Mutating a minibinder against pyridoxamine 5'-phosphate oxidase

The starting design was a 69-residue minibinder with helices followed by a small sheet, and the model could not settle on how it sat against its target, a bacterial pyridoxamine 5'-phosphate oxidase. Every structure and outcome here was a prediction, not a laboratory measurement.

Target sequence: MTQEQILQFINSNPACHLATVEGDQPRVRGMLAYRADSSGLIFHTGKAKALAKQILLNKHVEVCFNSPDTQIRVAGLAEIVEDLDLKKEIVEARPFMKPWIEKHGYDLFIVFRLTQCQAAVWTMATNFEPTRYQKIC

Starting binder: SIYDELQELVESGEFNEELAEEFIEIAEENGIDADNIDIDLEGKTIILKDEDNIPHAFTPTKSFYVEIL

The predicted pose of the binder on its target:
Amino acid sequence: MTQEQILQFINSNPACHLATVEGDQPRVRGMLAYRADSSGLIFHTGKAKALAKQILLNKHVEVCFNSPDTQIRVAGLAEIVEDLDLKKEIVEARPFMKPWIEKHGYDLFIVFRLTQCQAAVWTMATNFEPTRYQKIC
Amino acid sequence: SIYDELQELVESGEFNEELAEEFIEIAEENGIDADNIDIDLEGKTIILKDEDNIPHAFTPTKSFYVEIL
């Protein structure tokens, strides 16, 4: 798959699982990607969630995206994005979050971006081939 | 469960406006307010907030909670 095809796959399959590190312990949870393009992968979470602290202490992460026949893993560096206009854009695109923002404010709404992203594509056809990572952003 | 029924619906056909309307109809029949449902047709994802306001993602492969707030 090309870089463009991988980014499009992520935008069409944003529900995923994100791995972070807490000391020597891997941690993982369900996530919803907001946008994937050549500048990176945009995610959001709440400041009170454990993952927010984990990425501040260790920015190395990997995320797993799935469709019915394809899996794409993306390894990258998580960096918090301080951009109020982006926070507002995300909330407008995902209006179910508006009550949460009204109650807690934008300061507790954390946006982060994965950069230096390397992707590995898996399908049944390639199950016995060595895992190959390629740069996508 | 209602969540199993909804996931079966999302897996059963084309992820389109008709599927989304049926999802909302079944959810409302089971006491879930449509204001707790978010439809992303391009991303093939429906978010449902449960009774505790916890978001649950429904996709063509599976459903699970997401830590996005």

Each candidate was built from the best design so far, the incumbent, and compared with it. Residues belong to the binder unless marked as the target's.

The first candidate carried V66I, in a loop near the C-terminus, where no contacts could yet be assigned. Modeling suggested that the binder gained affinity. It now had a defined position, with I66 resting on the target strand residues G30, M31 and L32. The extra methylene probably filled out a hydrophobic contact there. This became the incumbent.

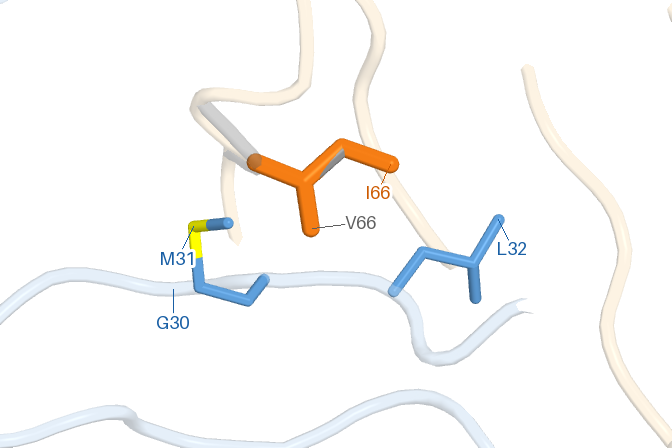
V66I beside target G30, M31 and L32, with the old side chain gray, the new one orange and target residues blue. The close-ups each come from a single predicted structure, whose polar contacts are dashed; a bond that most other predictions lack is treated as absent in the text.

I47Y and P55R came next. I47, on strand 2, lay against target L32 and F96, and P55, on strand 3, grazed F96. The verdict on this pair was weaker predicted binding, and it was dropped. The model could no longer place the binder. A bulky phenol or a charged arginine might have suited that greasy patch poorly, but their effects could not be separated.

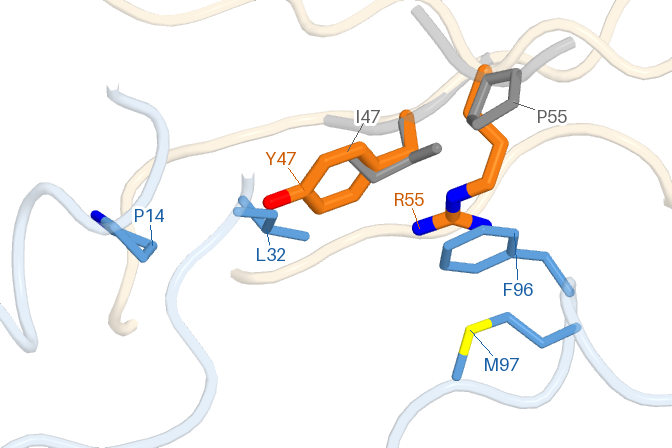
I47Y and P55R overlaid on the incumbent's pose, near target P14, L32, F96 and M97.

T59L changed a loop threonine that brushed target A15. Given this mutation, the model expected greatly diminished binding, and the incumbent stayed. No reliable placement remained. So light a contact hardly explained this; the loop may have needed a small polar residue to hold its shape.

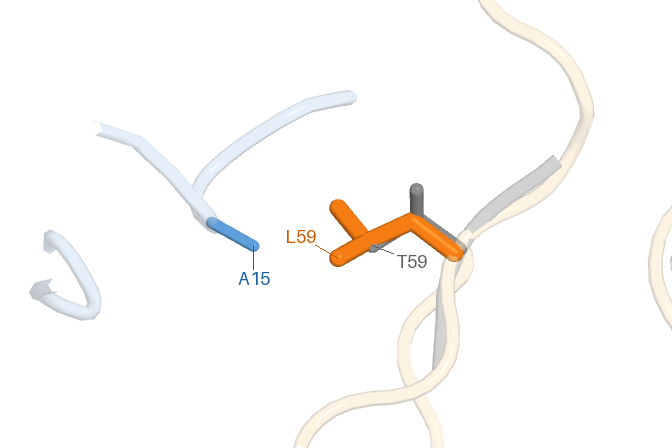
T59L overlaid on the incumbent's pose, near target A15.

D35A altered a loop residue with no lasting target contact, and Y65E a strand 4 residue that skimmed target G30. Checked in silico, the pair looked like an upgrade, and both were carried forward. A35 remained off the interface and E65 still skimmed G30, so the contacts did not account for the gain.

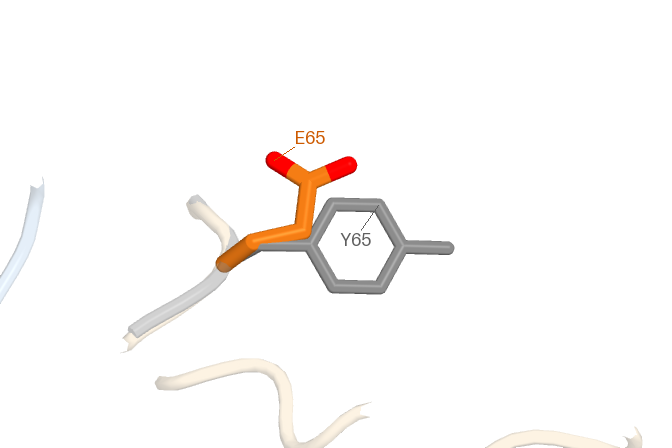
Y65E, with no target residue close enough to draw.

The next candidate combined D40T, on strand 1 and clear of the target, with E42A, in a loop lightly touching target N11 and S12. The predicted effect was much weaker binding, and neither was kept. The binder's position became uncertain. Both mutations removed a carboxylate, but the sparse contacts offered no clear cause.

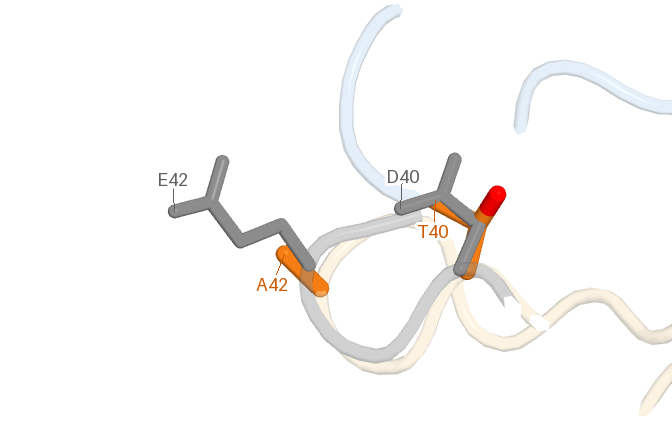
E42A and D40T, with no target residue close enough to draw.

K49N was paired with T59V. K49, on strand 2, had glanced off target F96 and P99, and T59 off target A15. Modeling suggested a large loss of affinity, so the pair was discarded. N49 made no consistent contact, while V59 now met target F96, which hinted that the binder had shifted. Both hydrophobic replacements for T59 had fared badly, although K49N could have contributed here.

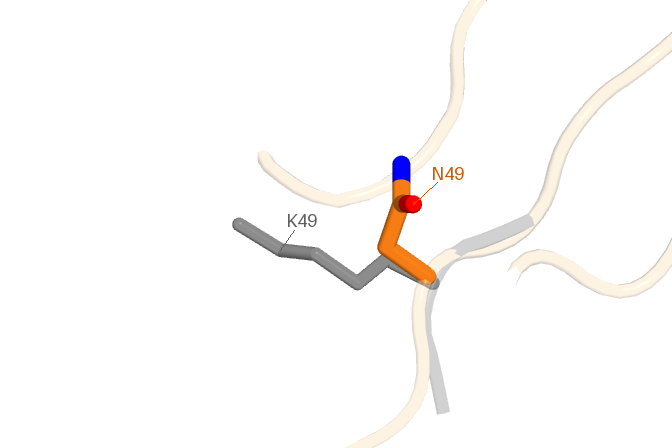
K49N, with the old binder overlaid on the new pose and no target residue close enough to draw.

F23I, in helix 2, and N36D, in a loop, changed residues that made no regular contact with the target. For this candidate the prediction was far poorer binding, and it was set aside. The model lost track of where the binder sat. The contacts gave no reason, though a disturbance of the binder's own fold was possible.

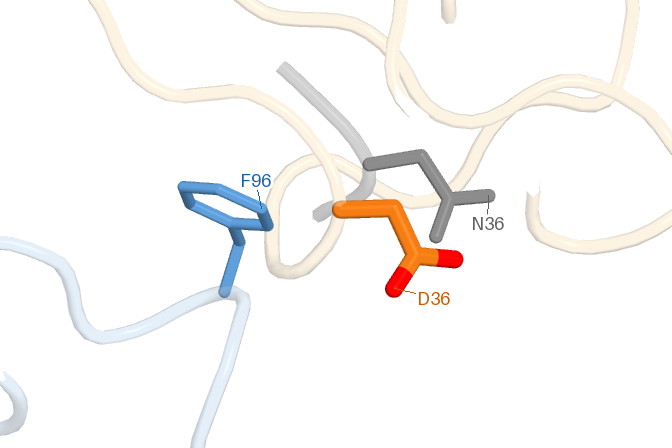
N36D near target F96.

I2V shortened a helix 1 residue away from the interface, and T45V changed a strand 2 residue that grazed target P14 and L32. Given these mutations, the model expected improved binding, and the candidate took over as incumbent. V2 stayed out of contact, while V45 settled against target L32. Trading a hydroxyl for a methyl beside a leucine was a plausible source of the gain, but it was not tested alone.

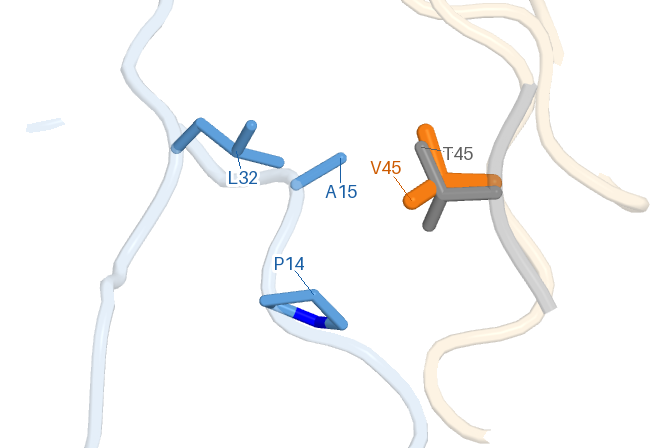
T45V near target P14, A15 and L32.

F64Y and E67M followed. F64, on strand 4, covered target A15, C16, H17 and G30. E67, in the terminal loop, leaned on target R29 and K49, formed a salt bridge with that lysine, and hydrogen-bonded through its backbone to target G30 and T45. In silico this looked like a major downgrade, and it was rejected. No dependable pose emerged. The tyrosine hydroxyl might have crowded a snug site, or methionine might have fitted its polar surroundings poorly.

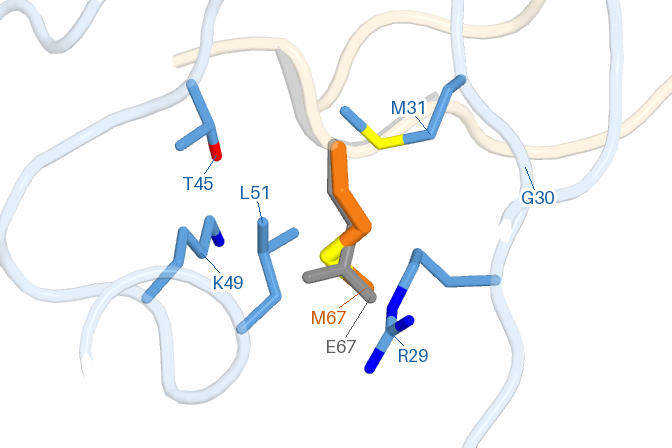
E67M among target R29, G30, M31, T45, K49 and L51.

I47V and I66V each trimmed an isoleucine that touched target L32. The expected effect was much weaker binding, so both isoleucines stayed. V47 kept target F96 and V66 kept target G30 and M31, but neither reached L32. A new backbone hydrogen bond from L69 to target G46 did not make up the difference, which suggested that enclosing L32 mattered more.

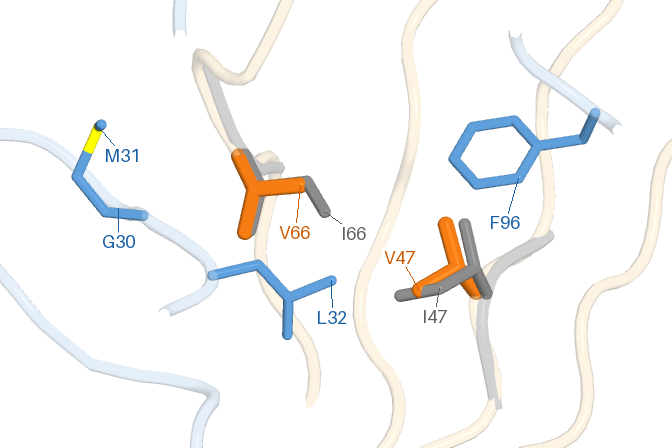
I66V and I47V near target G30, M31, L32 and F96.

P55F replaced the proline at the edge of target F96, and E67S replaced the glutamate that met target R29 and K49. Modeling suggested that the binder gained affinity, and both mutations joined the incumbent. F55 lay against target F96, a natural pairing of aromatic rings. S67 gave up R29 and the salt bridge but kept its backbone hydrogen bonds and its contact with target K49, to which L69 gained a backbone hydrogen bond. Either mutation could have driven the gain, but the salt bridge appeared dispensable.

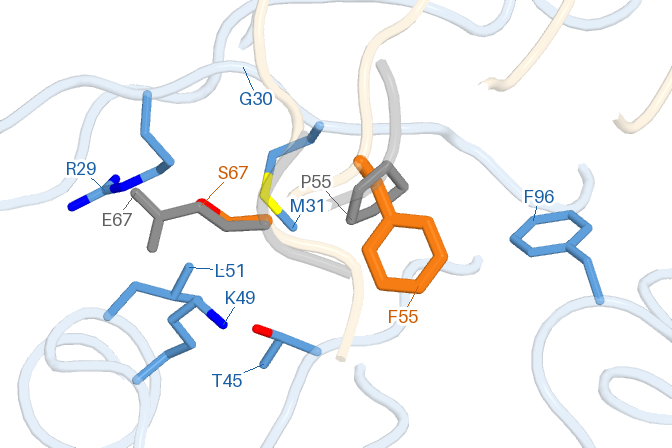
E67S and P55F with target R29, G30, M31, T45, K49, L51 and F96.

F64I changed the ring spanning target A15, C16, H17 and G30. This candidate was predicted to bind far more weakly, and F64 was retained. I64 reached only A15 and H17, and S67 slipped away from target K49. A short, branched side chain apparently could not cover the surface that the flat ring had.

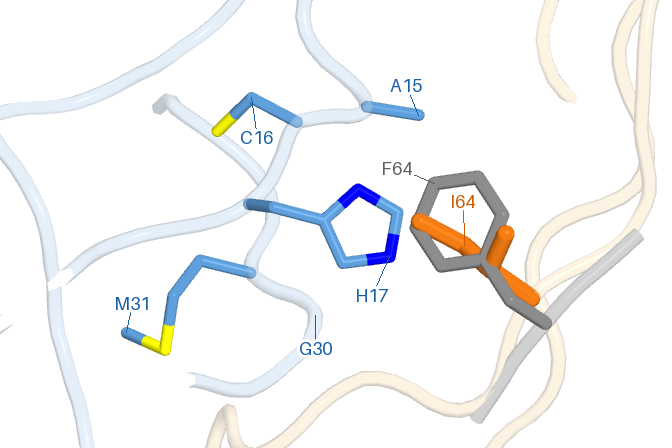
F64I near target A15, C16, H17, G30 and M31.

G43K added a side chain to a loop glycine that skirted target N11, S12, N13 and P14. Given this mutation, the model expected sharply diminished binding, and it was not kept. K43 pressed on target P14 and lost the other light contacts. The loop probably needed glycine's small size or backbone freedom to lie close.

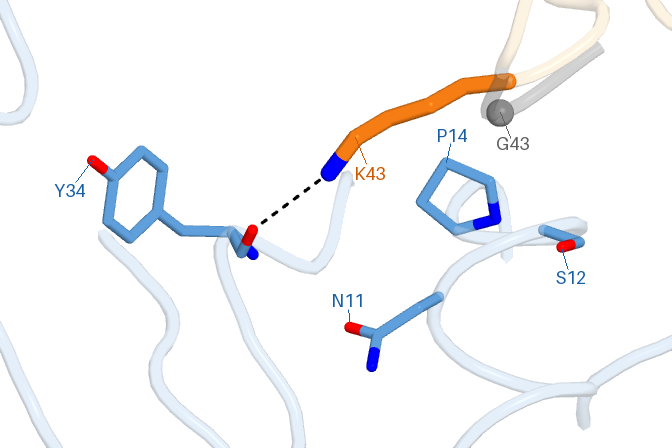
G43K near target N11, S12, P14 and Y34.

I47W put an indole in place of the isoleucine between target L32 and F96. Checked in silico, it looked like a steep downgrade, leaving the incumbent unchanged. The model found no convincing placement. Together with the tyrosine and valine candidates, this suggested a space sized for isoleucine, though only tryptophan was tested alone.

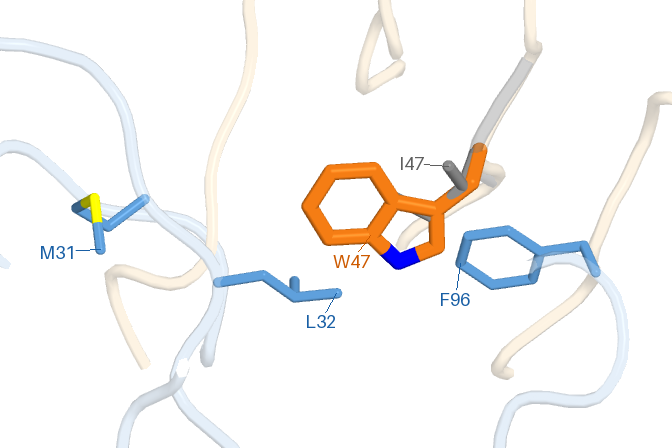
I47W overlaid on the incumbent's pose, near target M31, L32 and F96.

G43M and F55V changed the glycine alongside target N11 to P14 and the ring on target F96. The computed effect was much weaker binding, and the pair was dropped. M43, like lysine, met only target P14, and V55 had no stable contact. S67 and L69 both lost their hold on target K49. A crowded loop and a missing aromatic partner could each have contributed.

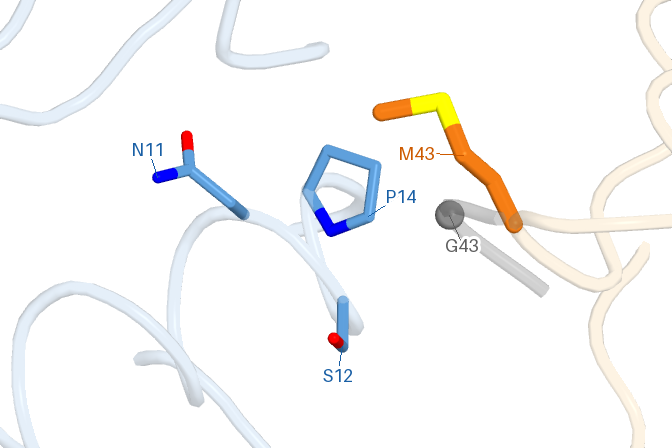
G43M near target N11, S12 and P14.

V45L enlarged the valine on target L32. L69F enlarged the terminal leucine, which nestled against target M97, W100 and F109 and hydrogen-bonded through its backbone to target K49. Modeling suggested a large loss of affinity, and neither was adopted. L45 kept L32, and F69 additionally reached target I101, H104 and L108. Binder K49 and N53 picked up target W100, and F55 picked up target M97. However, I47 left target L32, while S67 and residue 69 lost their links to target K49. The extra bulk may have levered the binder off more valuable contacts.

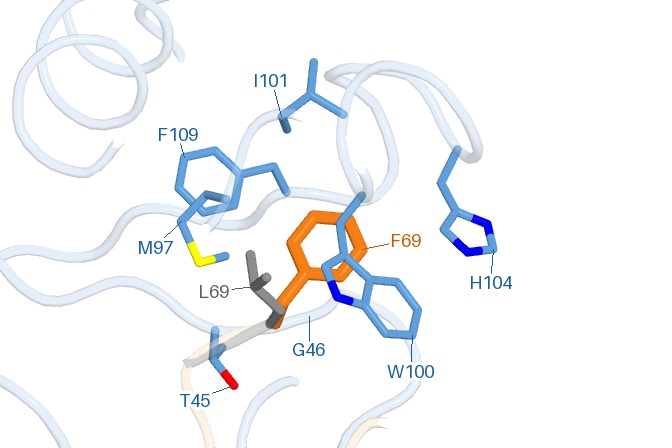
L69F among target T45, G46, M97, W100, I101, H104 and F109.

I66D placed a carboxylate at the position resting on target G30, M31 and L32. The prediction here was far worse binding, so I66 remained. The binder no longer had a well-defined position. Aspartate probably gave up hydrophobic packing and put a charge where little could compensate for it.

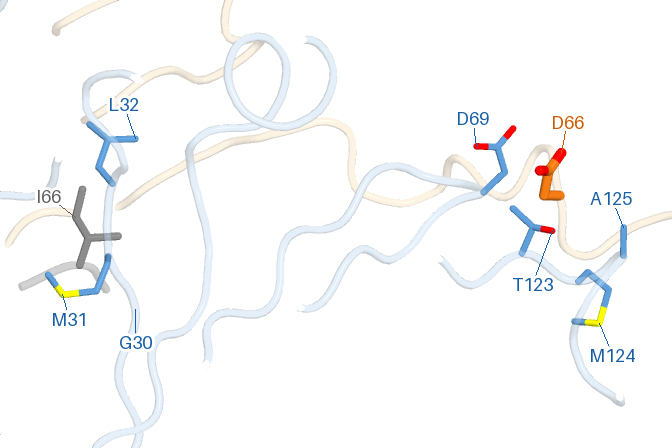
I66D overlaid on the incumbent's pose, with nearby target residues including G30, M31 and L32.

E42A and E65D shortened glutamates that brushed target N11 and S12, and target G30, respectively. Given this pair, the model expected diminished binding, and the incumbent held. Those light contacts survived, but S67 and L69 lost theirs with target K49. The effect seemed indirect and could not be assigned to either mutation.

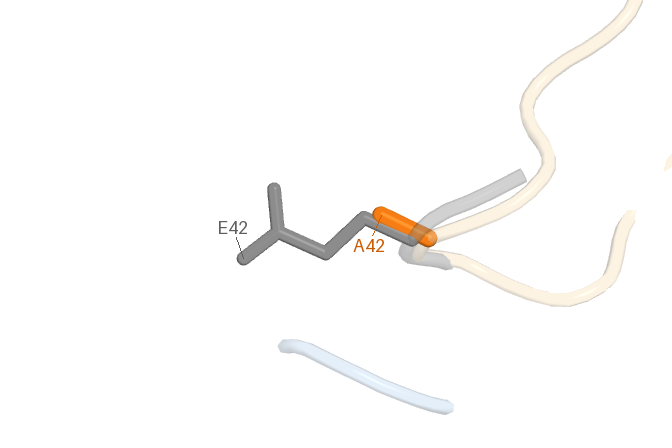
E42A, with no target residue close enough to draw.

The best design overall was therefore the candidate that introduced P55F and E67S, which also carried I2V, D35A, T45V, Y65E and V66I. It had a confidently modeled interface and was predicted to bind far better than the start.

Final binder: SVYDELQELVESGEFNEELAEEFIEIAEENGIDAANIDIDLEGKVIILKDEDNIFHAFTPTKSFEISIL

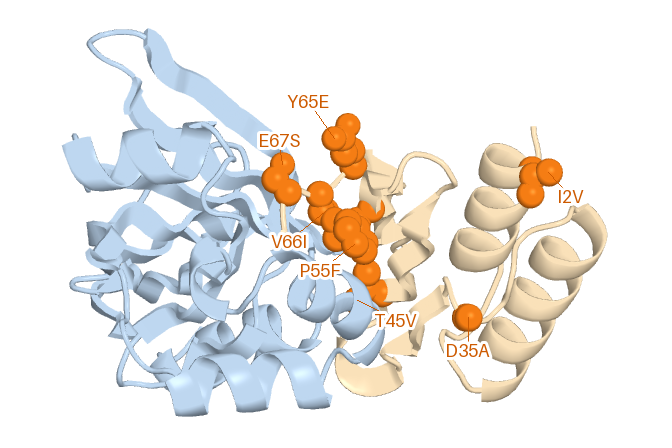
The final complex, with the target pale blue, the binder pale orange and side chains that differ from the start as orange spheres.

The predictions favored a closely fitted hydrophobic grip on target L32 and F96. Valine at 45 and isoleucines at 47, 66 and 68 surrounded L32, while I47, F55, I68 and D38 met F96. Phenylalanine at 64 covered target A15 to H17 and G30, and leucine at 69 sat against target M97, W100 and F109. The binder's tail supplied backbone hydrogen bonds, from S67 to target G30 and T45, from I68 to target H44, and from L69 to target K49, so a small serine sufficed at 67. T61 rested on target S67 and P68, although it, D38 and I68 were never varied.

The predictions argued against charge at 66, a large aromatic at 47, loss of the ring at 64, long side chains in place of G43, and hydrophobic replacements for T59. With less certainty, because the mutations came in pairs, they also disfavored trimming I47 and I66 or enlarging V45 and L69. Additional contacts did not help when the fit around target L32 and K49 was lost.